# Changing a three-helix minibinder against a ParB/Sulfiredoxin domain protein

The starting design is an 85-residue minibinder with three helices and a short C-terminal tail, set against a ParB/Sulfiredoxin domain-containing protein from Berkelbacteria bacterium. Every structure and effect on binding here is a prediction model's plausible guess, not a measurement.

Target sequence: MRLIVQQDGWEVTMEQEQRPDDRREQVETTNLAGRVYEIRALQPIADRLPTEHVPVSQLQEAVGKGNTYWFDRNGRDLGPYQLLVDWETAIKNPASADHIATINRADLTRPIWIYQDGTVFDGIHRLTRAVRDDVKQIPIKRFAKSDLPKTS

Starting design: MSLEEERAEKKERALVFLPKFVEAFERGLATSSEVRRFASLMERIKELYEAFPSSGNPEEVLREMEPVLTELRRVLENAYGGRNR

Helices 1 and 2 cover the target's N-terminal stretch, including W10, V12 and M14. Helix 3 lies against target W70, F71, D98 and H99, and the tail reaches target T29 and Y69. Each mutant changes the binder and is compared with the template, the best design so far.

## K46M

What does methionine do in place of this helix 2 lysine?

Prediction: K46M is predicted to be tolerated. Lysine packs on target W10 and E11 and forms a salt bridge with E11, while methionine keeps only the W10 contact. The charge pair appears dispensable, and the template stays.

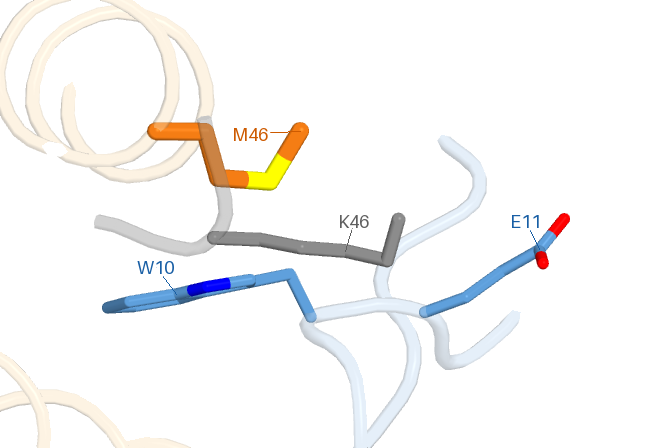
K46M beside target W10 and E11, with the old side chain gray, the new one orange and target residues blue. Only one of the repeated predictions is pictured each time, with dashes for its possible hydrogen bonds; a bond that most other predictions lack is treated as absent in the text.

## E77H

Can histidine stand in for glutamate in helix 3?

Prediction: E77H is a much poorer predicted binder. Glutamate lies against target W70 and F71 and hydrogen-bonds to the F71 backbone and H99. Histidine touches W70 and H99 but makes neither bond, and binder R73 also loses its bond to H99. The site probably needs a carboxylate, whose oxygens can accept hydrogen bonds from both partners.

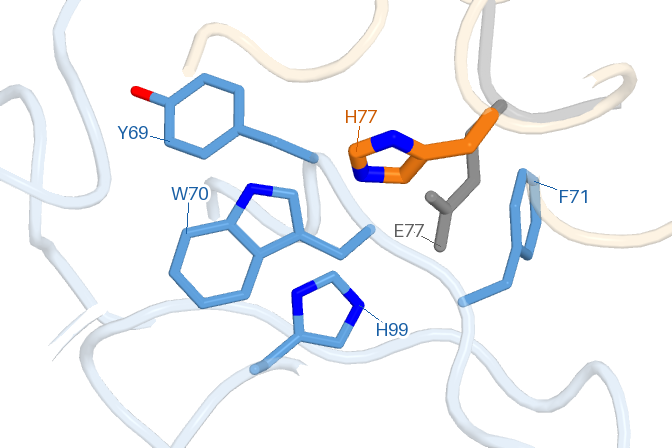
E77H with target W70, F71 and H99.

## N84M

How does the tail respond to methionine?

Prediction: N84M is about as likely to bind as the template, by the model. Asparagine's hydrogen bond to the target T29 backbone gives way to one from the binder's main chain to target H125, which needs no particular side chain. The change is not kept.

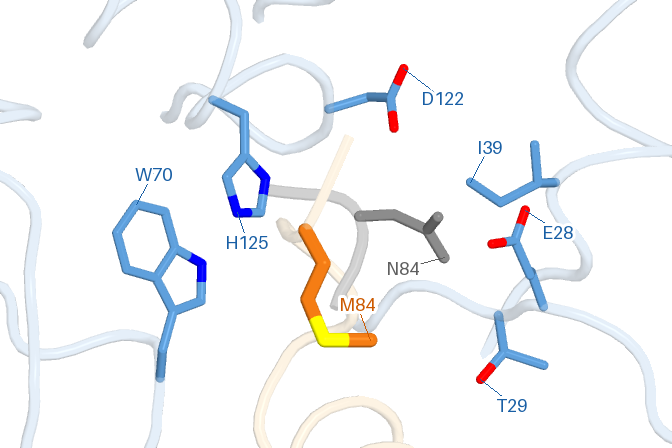
N84M with target T29 and H125.

## N78W+N84K

What if asparagines in helix 3 and the tail both change?

Prediction: The pair is predicted to be tolerated, without displacing the template. Both hydrogen bonds to the target T29 backbone disappear. Tryptophan rests on target E28, and lysine grazes target W70, I124 and H125. Binder R85 gains salt bridges to target E28 and D122, which may compensate.

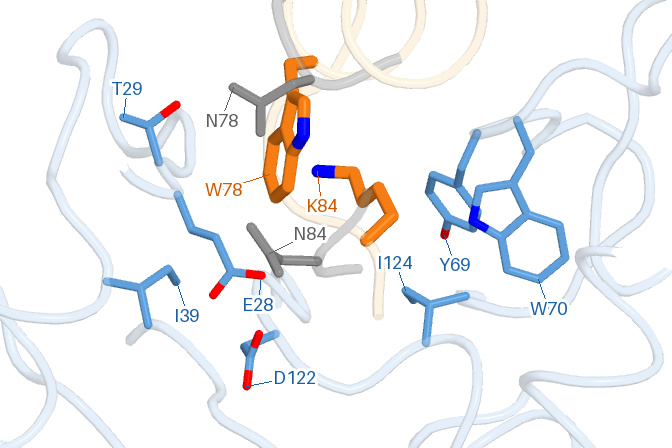
N78W+N84K with target E28, T29, W70 and I124.

## K20Y+E77M

How do tyrosine in helix 1 and methionine in helix 3 fare?

Prediction: This mutant is far less likely to bind, by the model, which cannot place it reliably. In the template, both original residues touch target F71. Methionine cannot reproduce glutamate's hydrogen bonds, a plausible cause, though K20Y may contribute.

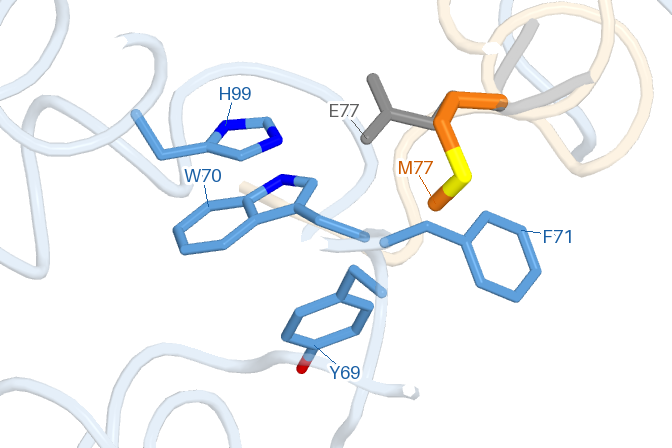
E77M laid onto the template's pose, with target W70, F71 and H99.

## S32D+R83G

What follows from aspartate in helix 2 and glycine in the tail?

Prediction: S32D+R83G is a better predicted binder and becomes the template. Aspartate keeps serine's contact with target M1 and adds a salt bridge to target R19. The arginine has no stable partner, whereas the glycine backbone hydrogen-bonds to target W70, perhaps helped by its flexibility. Either change, or both, could be responsible.

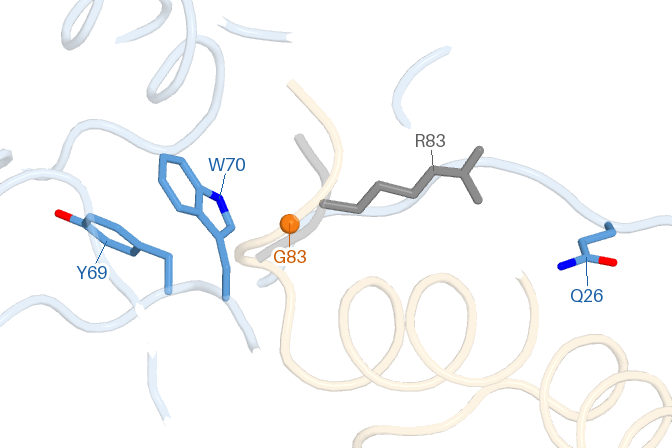
R83G with target Y69 and W70.

## F21Y+R37G

What happens with tyrosine in helix 1 and glycine in helix 2?

Prediction: The combination is predicted to be damaging and is dropped. In the template, binder F21 packs on target L3 and binder R37 on target Q26. Neither replacement keeps a lasting contact. Glycine may also loosen the helix, but the two effects cannot be separated.

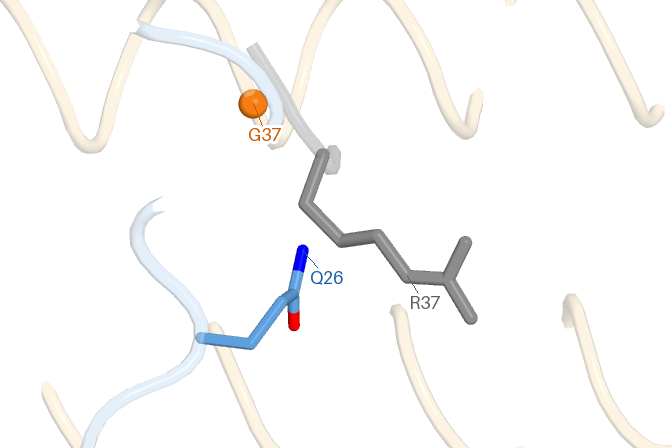
R37G with target Q26.

## N84S

Does a smaller polar residue suit the tail?

Prediction: N84S is an equally good predicted binder and is not adopted. Asparagine, now resting on target E28, gives way to a serine against target I39. This position seems able to change partners at little cost.

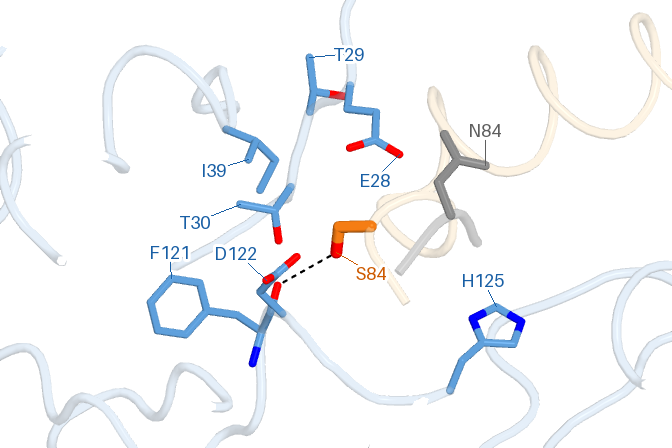
N84S with target E28 and I39.

## K11N+E77S

What do shorter polar residues do in helices 1 and 3?

Prediction: The model makes this mutant much less likely to bind. Binder residue 11 trades packing on target W10 for hydrogen bonds to target Q7 and D8. Serine only brushes target F71 and appears too short to make glutamate's bonds. That fits E77H, although K11N may share the blame.

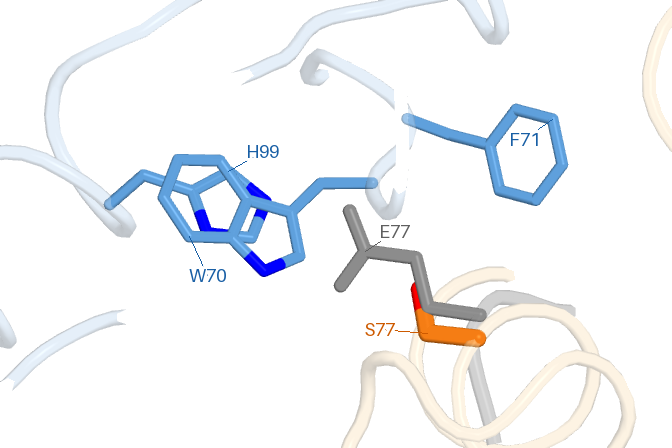
E77S with target W70, F71 and H99.

## L15M+E77K

How does methionine in helix 1 combine with a charge reversal in helix 3?

Prediction: L15M+E77K is predicted to be severely damaging, and no dependable binding arrangement emerges. Leucine to methionine is a mild swap beside target W10. Lysine is the likelier cause, since its charged amine cannot accept the hydrogen bonds that glutamate does.

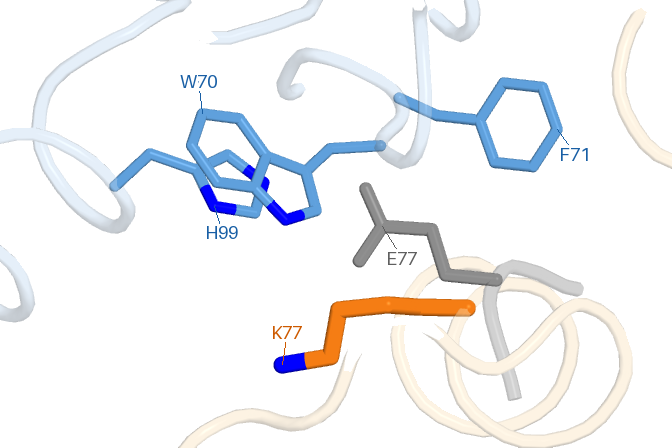
E77K with target W70, F71 and H99.

## L15K+E66S

What comes of adding a positive charge to helix 1 and removing a negative one from helix 3?

Prediction: The result is a poorer predicted binder, so the template stands. Lysine still packs on target W10, as leucine does, but serine gives up the salt bridge to target R73. The lost charge pair may explain the decline, as might a charge beside the tryptophan.

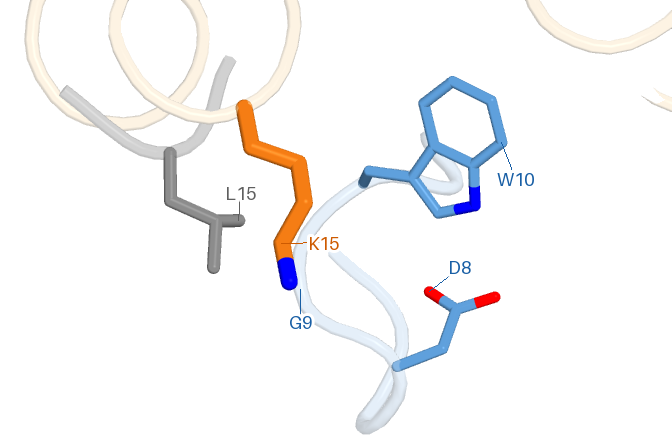
L15K with target D8, G9 and W10.

## L18Q

Can this helix 1 leucine become polar?

Prediction: L18Q is predicted to be tolerated, with no gain to carry forward. Leucine touches target V5 and V12. Glutamine keeps V12 and hydrogen-bonds to the target G9 backbone, which may offset the lost nonpolar contact.

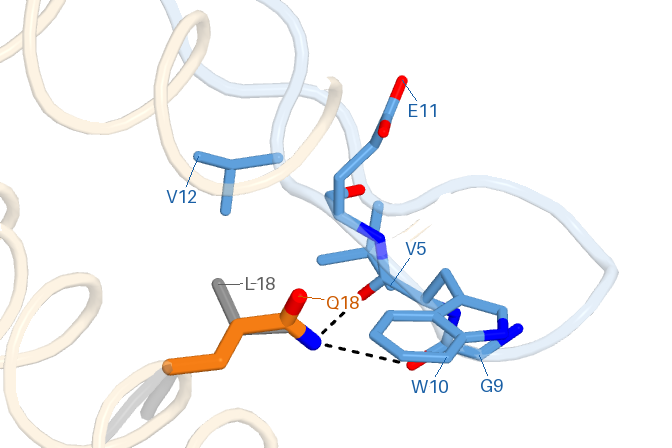
L18Q with target V5, G9 and V12.

## K20A+A39L

What if helix 1 loses bulk while helix 2 gains it?

Prediction: K20A+A39L is a far poorer predicted binder. Alanine gives up lysine's packing on target F71 and G75. At binder position 39, leucine extends the target V12 contact to L3 and M14, while binder R36 leaves M14. Crowding there, lost lysine packing, or both could be the cause.

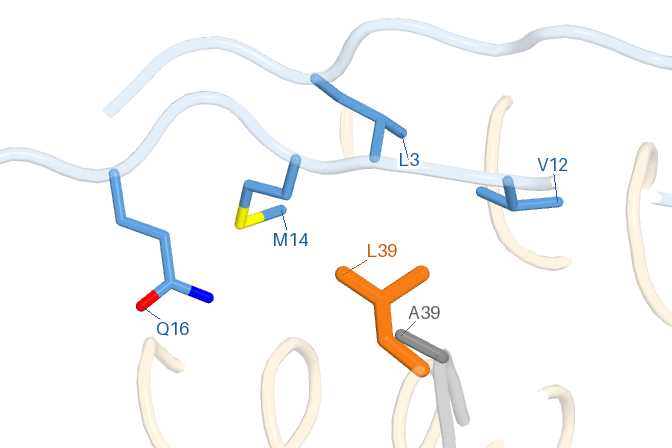
A39L with target L3, V12 and M14.

## E34Q

What does swapping an acid for its amide do in helix 2?

Prediction: E34Q is predicted to be advantageous and joins S32D+R83G in the template. Glutamate hardly reaches target V27 and T29, whereas glutamine packs on V27 and hydrogen-bonds to its backbone and to T29. An amide can donate hydrogen bonds as well as accept them, which probably suits this spot. Nearby, binder R36 gains a salt bridge to target E25, and binder R37 settles on V27.

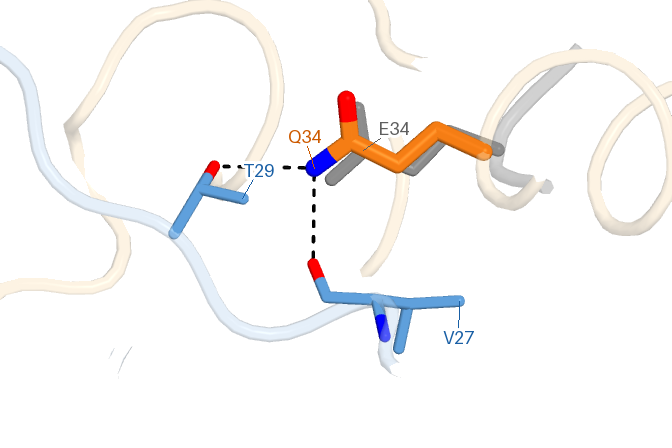
E34Q with target V27 and T29.

## F25Y+N84Y

How do tyrosines fare in helix 1 and the tail?

Prediction: By the model, binding is about equally likely, and the template stays. Y25 keeps phenylalanine's packing on target R2, also touches L3, and hydrogen-bonds to the backbone of target M1 and L3. Y84 loses asparagine's contact with target D122 but retains the main-chain bond to target H125.

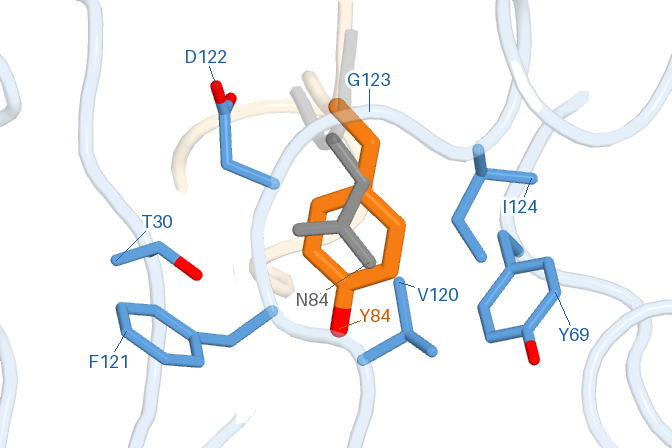
N84Y with target F121, D122 and I124.

## V22Y

What does a large aromatic residue do at this helix 1 position?

Prediction: V22Y is predicted to be tolerated but is not kept. Valine has no persistent contact in this template, while tyrosine reaches target V5 and Q7. There seems to be room for the ring, but no reward for it.

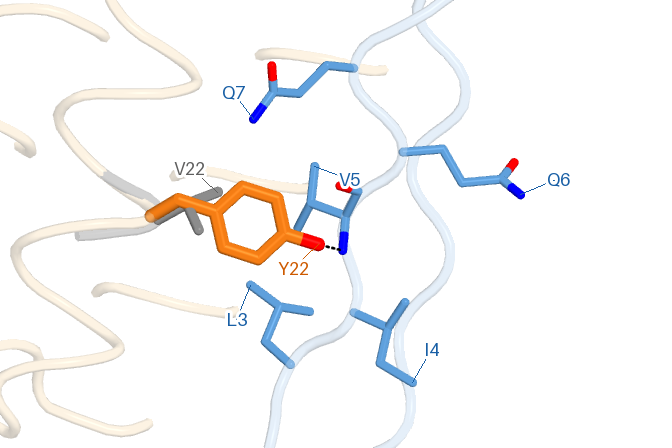
V22Y with target V5 and Q7.

## F17A+E26S

What happens when two helix 1 side chains shrink?

Prediction: This mutant is much less likely to bind, by the model. Phenylalanine lies on target G75, where the absence of a side chain lets a ring approach the backbone, and alanine loses that contact. Binder position 26 has no steady partner before or after. F17A is thus the likelier cause, though it is not tested alone.

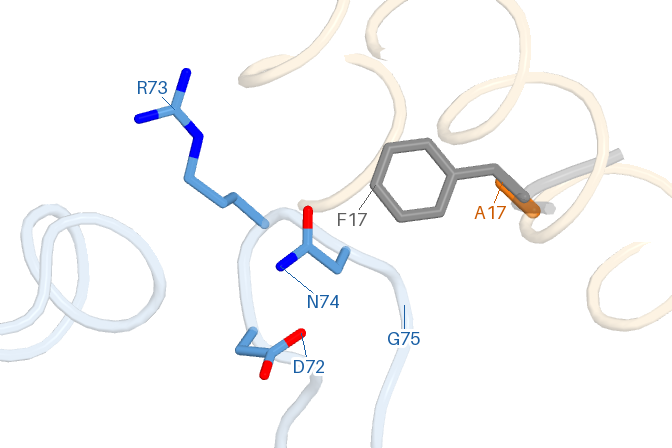
F17A with target R73, N74 and G75.

## F25Y

What does this helix 1 tyrosine do by itself?

Prediction: F25Y is neither a better nor a poorer predicted binder, and the template is unchanged. Packing extends from target R2 to L3, and hydrogen bonds form to the backbone of target M1, R2 and L3. The contacts do not explain the lack of benefit.

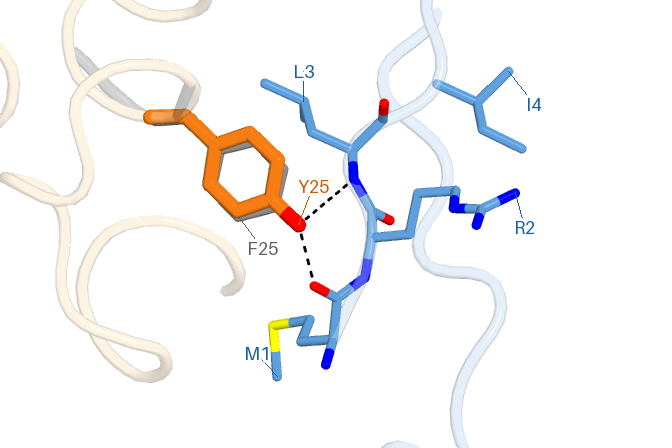
F25Y with target M1, R2 and L3.

## A14Q+F25K

How does helix 1 take glutamine and lysine together?

Prediction: Both changes together are predicted to be tolerated, and neither is carried forward. Glutamine packs on target W10, which alanine only skims, while lysine loses phenylalanine's contact with target R2. Taken with F25Y, this suggests that binder position 25 contributes little.

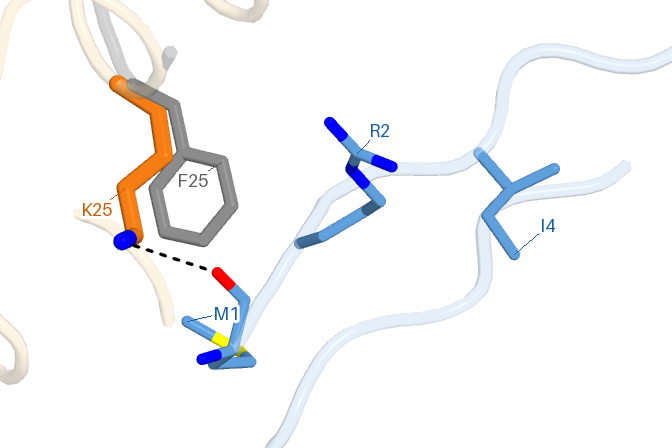
F25K with target M1, R2 and I4.

## The resulting design

The best design carries S32D+E34Q+R83G. It is a far better predicted binder than the start, and its interface is modelled with confidence.

Final sequence: MSLEEERAEKKERALVFLPKFVEAFERGLATDSQVRRFASLMERIKELYEAFPSSGNPEEVLREMEPVLTELRRVLENAYGGGNR

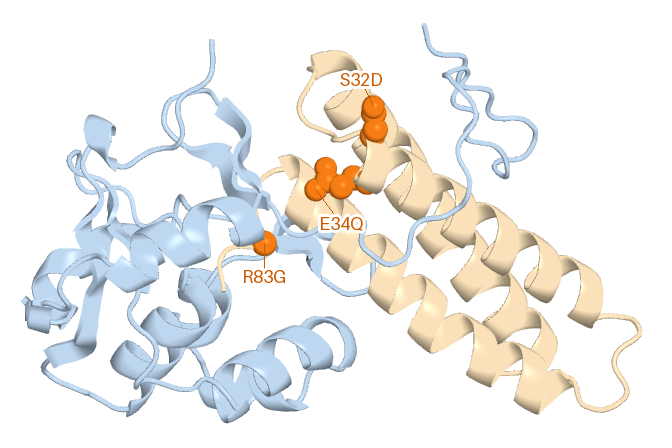
The whole final complex, with the target pale blue, the binder pale orange and side chains that differ from the start as orange spheres.

## What this target wants from a binder

Most clearly, the predictions favor glutamate at binder position 77, bonded to the target F71 backbone and H99. Every mutant replacing it is a much poorer predicted binder, though only E77H isolates the position. Around it, binder R73 pairs with target D98, and binder L76 and Y80 pack on F71, all untested.

They also favor a neutral amide at binder position 34, facing target V27 and T29. Aspartate at 32 and glycine at 83 help as a pair, although neither keeps a steady contact in the final complex.

Evidence from paired changes supports keeping a ring at binder position 17 over target G75, a long side chain at 20, a small one at 39 and an acid at 66 opposite target R73. F21Y+R37G and L15K+E66S are also best avoided.

Target W10 is surrounded by binder K11, M42, I45, K46 and Y49, where packing at 46 appears sufficient without the charge. Binder positions 18, 22, 25, 78 and 84 accept the alternatives tried in tolerated mutants, and extra contacts there bring no predicted gain.